The starting design is a 77-residue helical minibinder set against a DUF177 domain-containing protein from an Actinomycetes bacterium. Nothing here has been measured: all structures and effects on binding are computed predictions.

Target sequence: MPRPSEVYLFNSHELPRRAGEMKEYSIDITVPEPVGIDVIAVLAGEDVHLELRLESVTEGVLVSADLSAIADGECMRCLEPIELDIDRRIQELYRYEPQKAHTKAERKRARQEADDLDDDDDLMMEGDIINLEIPIRDAIVLDLPINPLCAPDCPGLCAGCGVRWSALAPDHIHEVIDPRWAGLGAVHGLDQDDEPNGNLSQM

Starting binder sequence: PITREEFKKFYRFLKYEKGFFKKMPNKLRRRLFFILLRVARRLLRKLKYLSDKDFQELFINIYKKYKKIKKLVKNDQ

The predicted pose of the binder on its target:
Amino acid sequence: MPRPSEVYLFNSHELPRRAGEMKEYSIDITVPEPVGIDVIAVLAGEDVHLELRLESVTEGVLVSADLSAIADGECMRCLEPIELDIDRRIQELYRYEPQKAHTKAERKRARQEADDLDDDDDLMMEGDIINLEIPIRDAIVLDLPINPLCAPDCPGLCAGCGVRWSALAPDHIHEVIDPRWAGLGAVHGLDQDDEPNGNLSQM
Amino acid sequence: PITREEFKKFYRFLKYEKGFFKKMPNKLRRRLFFILLRVARRLLRKLKYLSDKDFQELFINIYKKYKKIKKLVKNDQ
């Protein structure tokens, strides 16, 4: 089995287990692998910043966090690099281990379960250790756009030359390819000499 | 304001939606839905520890994300 990444482990040993006890922390997690989706993610080596508040409750620790990170991707229309700020509040309950639950055998039983999906989804402390990976990953993935754009109305690339429309003059055209004259093989022969670009975006 | 009972009904609706999303061919849409279902179940488990304000914010966020996922699925068709 792969080990969980140790960067996501937080040791709560300073927090007493009495209900109502509270501690706050400011931490950075440098992610070892991208967190996100294929087209946009918090890249490996980047920091996820967390302002944590841990509160002991009867069943475990209630973890509140303000998560800050930067995701990087590309505009799907014009390929411009883009950055998105992620600011997300997380609140999750981590349950203390049951007295008999420190063994891998009990985790294996939960994984083979018919209806023990609830146990698979529960966040559990391992001793004093809180593994923040799942809540962080879930919060980031659900917040990211599937189709990132540099602007809502991005015009994309010129099909003829591959240059961004945002960088081209409004009157940009490919001289030998006018739609009326690009079809000259169909209308009247214009196909003389000059080698054209492949696209006429204005005509 | 939305109640905890309304969230429990919404969670049962999400569980019903599992059958539809299991059969969906788009891997990312399936992944997003099952993450959302996991987040919703964790909310159900912590309801008694949340203030009404915190509960409202979490439920509204889950509901909005569900609507975004459904919009993506509709656009695929």
């Amino acid at each position: 089995m792969p080990r969980p990444s140790e960067v996501y482990l937080f040791n709560s040993h300073e927090l007493p287990r009495r209900a109502g006890e509270m501690k706050e922390y400011s931490i950075d997690i440098t992610v070892p692998e991208p967190v996100g989706i294929d087209v946009i993610a918090v890249l490996a080596g980047e920091d996820v910043h967390l302002e944590l508040r841990l509160e002991s409750v009867t069943e475990g620790v209630l973890v509140s966090a303000d998560l800050s990170a930067i995701a990087d991707g590309e505009c799907m229309r014009c390929l411009e690099p883009i950055e998105l700020d992620i600011d997300r509040r997380i609140q999750e309950l981590y349950r203390y281990e049951p007295q008999k639950a420190h063994t891998k055998a009990e985790r294996k039983r939960a994984r083979q379960e018919a209806d023990d999906l609830d146990d698979d989804d529960d966040l559990m402390m391992e001793g004093d250790i809180i593994n923040l990976e799942i809540p962080i990953r879930d919060a980031i993935v659900l917040d990211l756009p599937i189709n990132p754009l540099c602007a809502p109305d991005c015009p994309g690339l010129c099909a003829g030359c591959g240059v961004r429309w945002s960088a081209l003059a409004p009157d940009h055209i490919h001289e030998v390819i006018d739609p009326r004259w690009a079809g000259l093989g169909a209308v009247h022969g214009l196909d003389q000499d000059d080698e054209p670009n492949g696209n006429l975006s204005q005509m | 304001p939305i109640t905890r009972e309304e969230f429990k009904k919404f969670y049962r609706f999400l569980k019903y939606e599992k059958g539809f999303f299991k059969k969906m061919p788009n891997k990312l849409r399936r992944r997003l839905f099952f993450i959302l279902l996991r987040v919703a179940r964790r909310l159900l488990r912590k309801l008694k520890y949340l203030s009404d304000k915190d509960f409202q914010e979490l439920f509204i966020n889950i509901y909005k994300k569900y609507k975004k996922i459904k919009k993506l699925v509709k656009n695929d068709q």

The binder's second helix supplies most of the interface. Its Leu28, Leu32 and Ile35 cover a hydrophobic patch of target Ile37, Val141, Leu142 and Ile146. Further along, its Arg38, Arg41, Arg42, Lys46 and Lys48 form salt bridges with acidic target residues. The third helix reaches target Gln91, Leu142 and Ile146. Each mutant changes the best binder so far, called the incumbent, and is compared with it.

## Mutant 1

After Arg45Lys, does the binder bind the target more or less avidly?

More avidly, the prediction suggests, and the change is kept. On helix 2, Arg45 only grazes target Leu93 and Asp122, whereas lysine rests against Asp122 and forms a salt bridge. Binder Arg41 also gains a bridge to target Asp119. The shorter side chain may position its charge better in this acidic stretch.

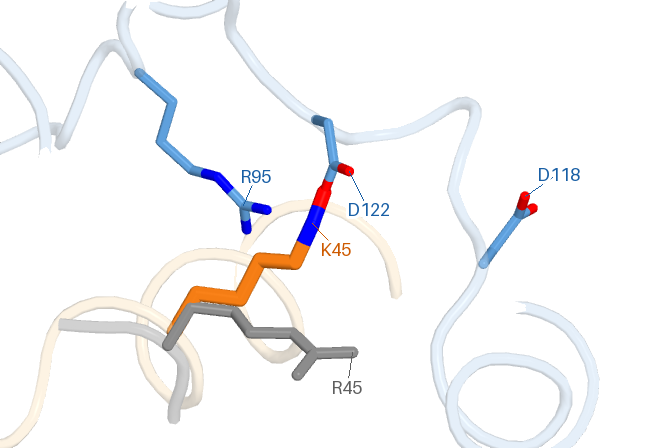
Arg45Lys near target Arg95, Asp118 and Asp122, with the old side chain gray, the new one orange and target residues blue. Dashes in these pictures mark polar contacts in a single prediction; some don't hold up in repeat predictions, and the text doesn't count them.

## Mutant 2

Would you estimate that Ile35Arg + Leu58Lys improves, impairs or maintains binding?

It is predicted to impair binding severely, so the incumbent stays. Binder Ile35 lies against target Asp138, Val141 and Leu142, while Leu58 on helix 3 skims target Gln91. The mutant cannot be placed reliably, leaving no new contacts to explain the loss.

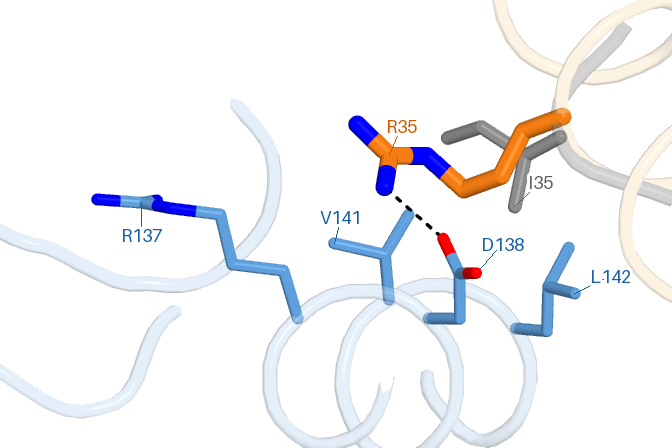
Ile35Arg with target Arg137, Asp138, Val141 and Leu142.

## Mutant 3

Is Arg29Tyr + Lys65Phe an upgrade?

Yes, a predicted upgrade, and both changes carry forward. On helix 3, Lys65 touches target Leu142 and hydrogen-bonds to its backbone. Phenylalanine gives up that bond but covers both Val141 and Leu142, plausibly a better match for these nonpolar side chains. Position 29 loses its faint touch on target Ile146. Binder Asn61 and Lys68 gain hydrogen bonds to target Arg88 and the Leu144 backbone, respectively. The credit belongs to the pair.

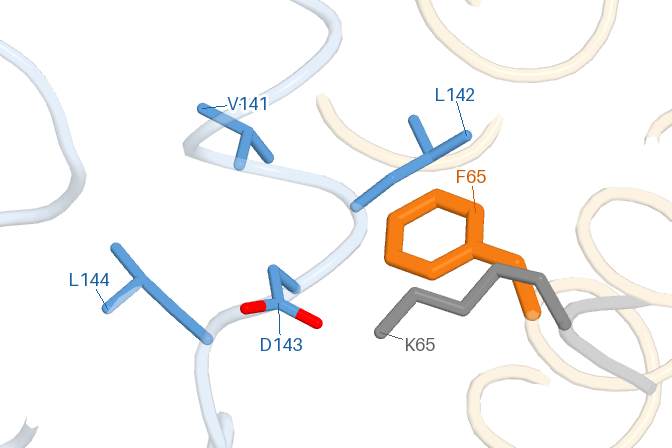
Lys65Phe with target Val141, Leu142, Asp143 and Leu144.

## Mutant 4

Does the Ile35Arg + Arg41Lys mutant gain or lose affinity compared with the incumbent?

Neither; predicted affinity is roughly conserved, and the incumbent remains. Arg35 keeps isoleucine's contact with target Val141 and adds a salt bridge to Asp138. Where Arg41 leans on target Asp119 and Asp121, lysine bridges to Asp118 and Asp121. These gains may be offset as binder Leu28 and Arg31 let go of target Ile37 and Gly36.

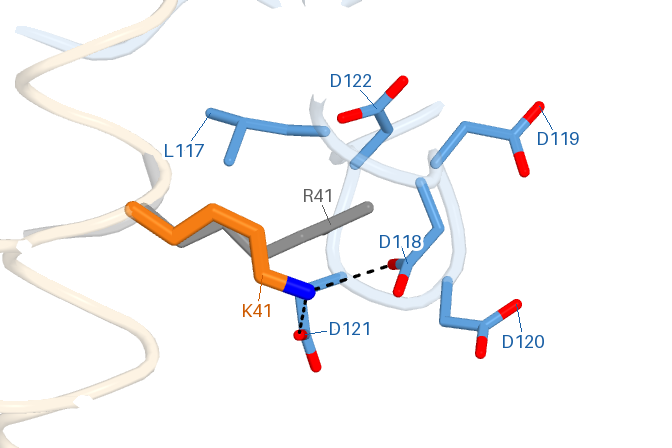
Arg41Lys beside the target stretch from Leu117 to Asp122.

## Mutant 5

After Val39Ala + Arg41Lys, is the target bound more or less avidly?

Far less avidly, by prediction, and the pair is dropped. Val39, midway along helix 2, sits against target Asp138 and Leu142, while alanine scarcely reaches Leu142. Lys41 again bridges to target Asp118 and Asp121. Since the previous mutant tolerates that lysine, the lost valine packing is the likelier cause.

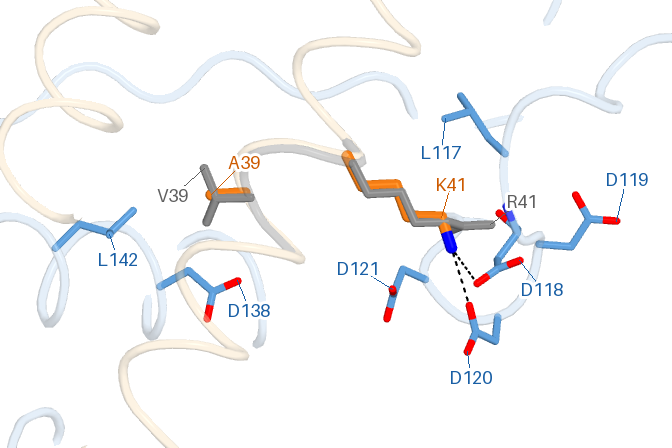
Val39Ala and Arg41Lys with target residues including Asp118, Asp121, Asp138 and Leu142.

## Mutant 6

Should Lys8Arg + Val39Ala improve, impair or maintain binding?

It is expected to impair binding greatly, and neither change is kept. Position 8 on helix 1 makes no lasting target contact with either side chain. Ala39 again loses valine's fit against target Asp138 and Leu142, strengthening the inference that this site needs more bulk than a methyl group.

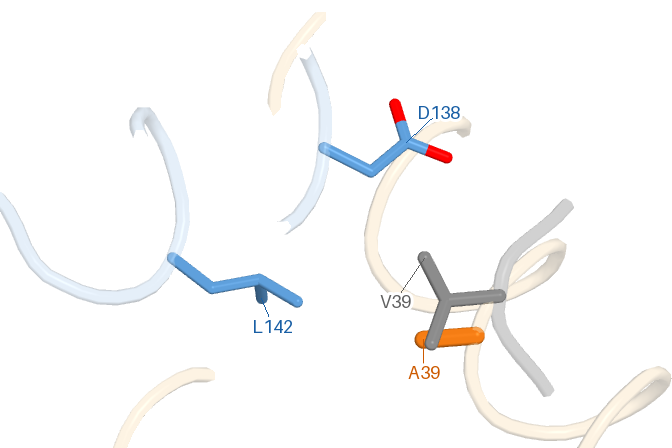
Val39Ala with target Asp138 and Leu142.

## Mutant 7

Is Ile35Arg + Leu58Lys an upgrade on the present incumbent?

No, it is a large predicted downgrade and is set aside. Arg35 bridges to target Asp138, and Lys58 turns a faint touch on target Gln91 into packing, while bonding to the Arg89 backbone. Contacts with target Gly36, Ile37 and Ile134 disappear, but they also do in mutant 4, so the contacts leave the size of this loss unexplained.

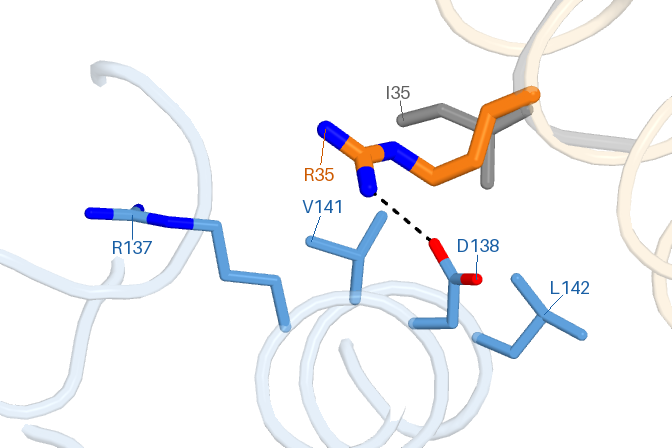
Ile35Arg beside target Arg137, Asp138, Val141 and Leu142.

## Mutant 8

Does Arg31Tyr + Leu44Phe gain or lose affinity relative to the incumbent?

Neither; computed affinity holds about level, and the incumbent stands. Arg31 hydrogen-bonds to the backbone of target Gly36, whereas tyrosine merely brushes Gly36, Arg137 and Val141. Position 44, also on helix 2, has no stable target contact before or after. The backbone bond appears dispensable.

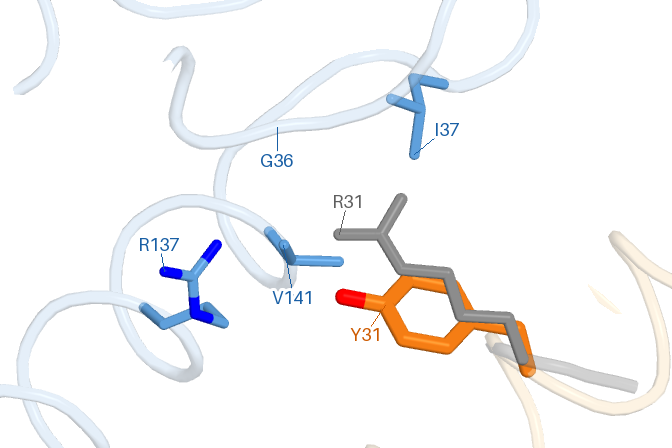
Arg31Tyr with target Gly36, Ile37, Arg137 and Val141.

## Mutant 9

With Ile35Arg + Val39Ala, does the binder hold the target more or less avidly?

Much less avidly, according to the prediction, so both are discarded. Ile35 and Val39, a helical turn apart, together cover target Asp138, Val141 and Leu142. Replacing both probably disrupts that nonpolar ridge, though no dependable bound arrangement emerges to show it.

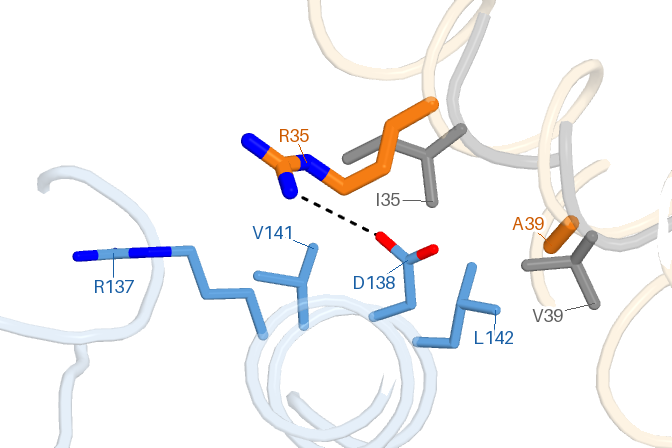
Ile35Arg and Val39Ala with target Arg137, Asp138, Val141 and Leu142.

## Mutant 10

Do you expect Lys46Ala + Leu58Lys to improve, impair or maintain binding?

Modelled binding improves, and this becomes the incumbent. Ala46 surrenders lysine's salt bridge to target Glu92 and its bond to the Gln91 backbone, only grazing Leu62 and Leu93. Meanwhile binder Lys58 and Leu50 settle against target Gln91, and binder Asp54 bridges to target Arg89. Closer seating of helix 3 may outweigh the losses. Set beside mutants 2 and 7, this shows that Lys58 can belong to good or poor combinations.

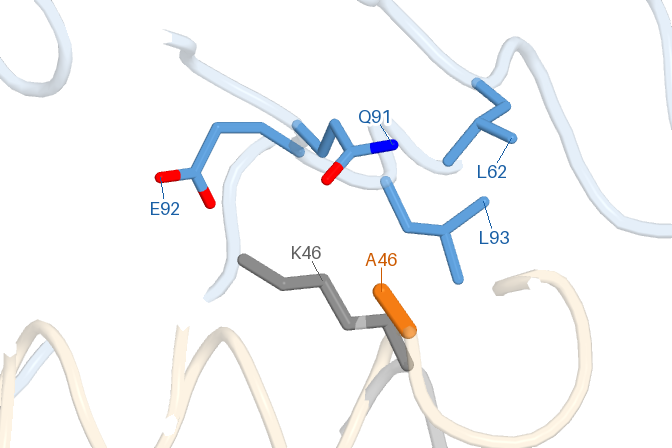
Lys46Ala with target Leu62, Gln91, Glu92 and Leu93.

## Mutant 11

Is Lys18Met + Arg31His an upgrade?

No, the prediction is more of a sidegrade, and it is not adopted. Neither residue at position 18 on helix 1 engages the target. His31 loses arginine's bond to the target Gly36 backbone, again suggesting that this bond contributes little.

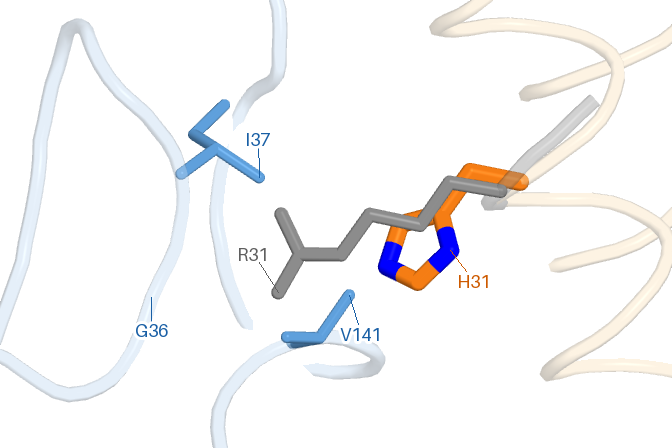
Arg31His with target Gly36, Ile37 and Val141.

## Mutant 12

Compared with the incumbent, does Phe34Tyr + Lys45Arg gain or lose affinity?

Neither; expected affinity is about the same, so the incumbent stays. Position 34 has no lasting target contact either way. Arg45 retains the salt bridge to target Asp122, shifts its packing to Leu117 and, like lysine, lies near the target's positive Arg95. Lysine's earlier advantage may depend on the surrounding sequence.

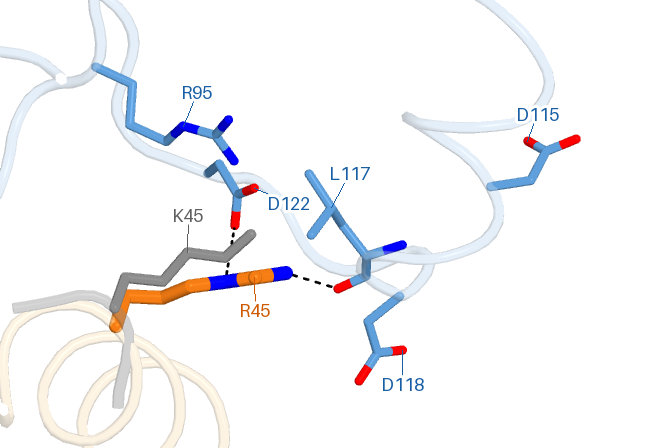
Lys45Arg with target Arg95, Asp115, Leu117, Asp118 and Asp122.

## Mutant 13

After Val39Ser + Tyr49Phe, is binding more or less avid?

Less avid, as modelled, and the pair is rejected. Small, polar Ser39 hardly reaches target Asp138 and Leu142, where valine fits closely. Phe49 still lies on target Val57, Glu59 and Leu93, but loses the Leu62 contact and, lacking a hydroxyl, the hydrogen bond to Glu59. Either change could contribute.

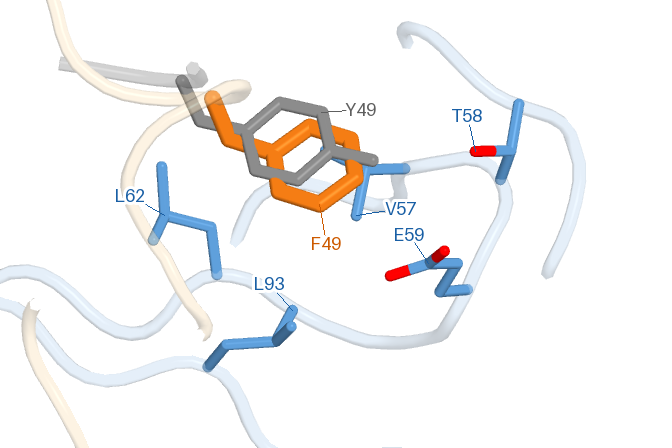
Tyr49Phe with target Val57, Thr58, Glu59, Leu62 and Leu93.

## Mutant 14

Is Leu32Ala likely to improve, impair or maintain binding?

It is predicted to roughly maintain binding, and leucine stays. Leu32 rests on target Ile146, which alanine only skims. Binder Leu28 and Tyr29 take up contact with Ile146, so these neighbours may compensate for the missing bulk.

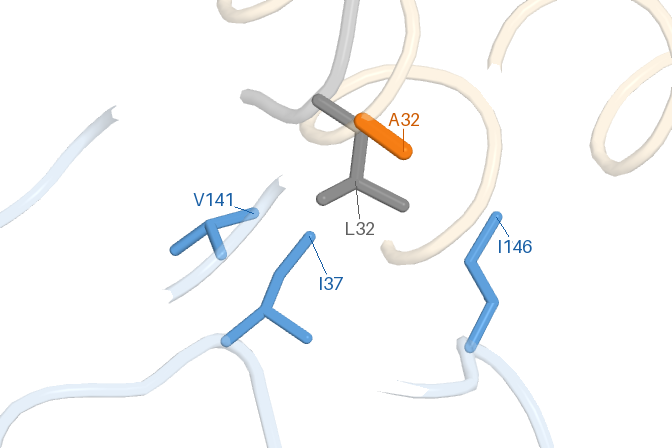
Leu32Ala with target Ile37, Val141 and Ile146.

## Mutant 15

Does Tyr11Phe + Ile69Leu count as an upgrade?

Yes, a computed upgrade, and both changes are kept. Position 11 on helix 1 makes no stable target contact in either form, while Leu69 on helix 3 newly brushes target Ile146. Binder Ile35 and Phe65 gain packing against target Leu142 and Ile146, respectively, and binder Arg41 bridges to target Asp121. The benefit may be indirect, through how the helices sit together.

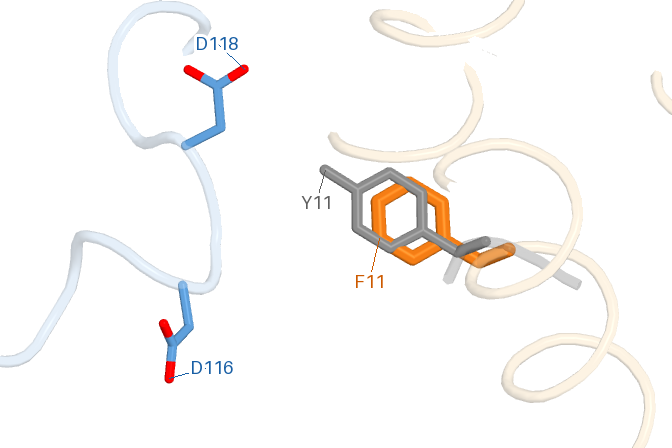
Tyr11Phe with target Asp116 and Asp118.

## Mutant 16

Does the Tyr29Gln + Leu50Lys mutant gain or lose affinity against the incumbent?

It loses a great deal of predicted affinity and is not kept. Leu50, in the loop after helix 2, nestles against target Leu62 and Gln91. Lysine hydrogen-bonds to Gln91 but leaves Leu62, and binder Asp54 loses its hold on target Arg89 and Gln91. Gln29 gives up a light touch on target Ile146. Disruption around the loop is a plausible cause, though neither change is tested alone.

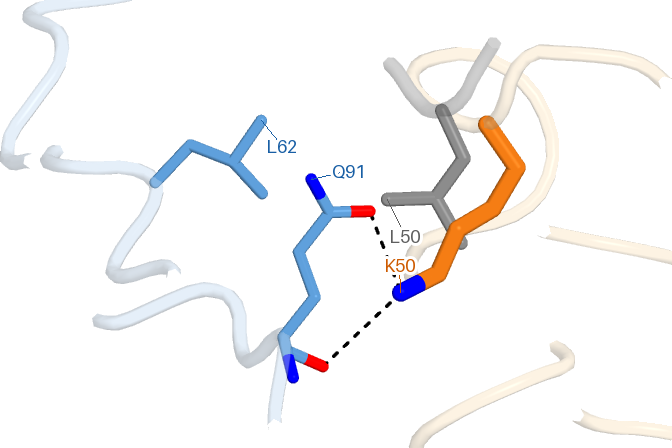
Leu50Lys with target Leu62 and Gln91.

## What this target wants

The best design is mutant 15, predicted to bind far better than the start and modelled with a confident interface. It carries Tyr11Phe + Arg29Tyr + Arg45Lys + Lys46Ala + Leu58Lys + Lys65Phe + Ile69Leu.

Final binder sequence: PITREEFKKFFRFLKYEKGFFKKMPNKLYRRLFFILLRVARRLLKALKYLSDKDFQEKFINIYKFYKKLKKLVKNDQ

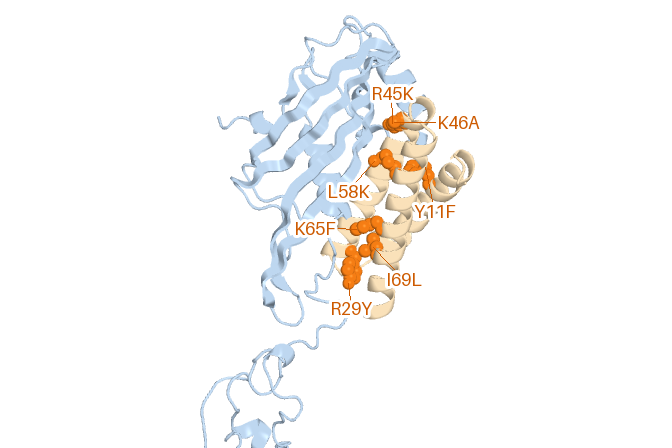
The whole final complex, with the target pale blue, the binder pale orange and side chains that differ from the start as orange spheres.

The predictions favor nonpolar side chains over target Leu142 and Ile146, supplied by binder Ile35, Val39, Phe65 and Leu72. Beside these, they favor positive charges along helix 2: Arg38 and Arg42 for target Asp138, Arg42 also for target Glu92, Arg41 for target Asp118 and Asp121, Lys45 for target Asp122, and Lys48 for target Glu59. Binder Tyr49 adds aromatic packing and a hydrogen bond, while nonpolar Leu50, acidic Asp54 and Lys58, introduced with a small Ala46, gather around target Gln91.

Binder positions 31 and 32 appear forgiving. The predictions argue against shrinking Val39, since every mutant that does so fares worse. They also counsel caution with charge at binder positions 35 and 50, although Arg35 is tolerated alongside Lys41. Added salt bridges and hydrogen bonds do not reliably improve predicted binding when existing packing is lost.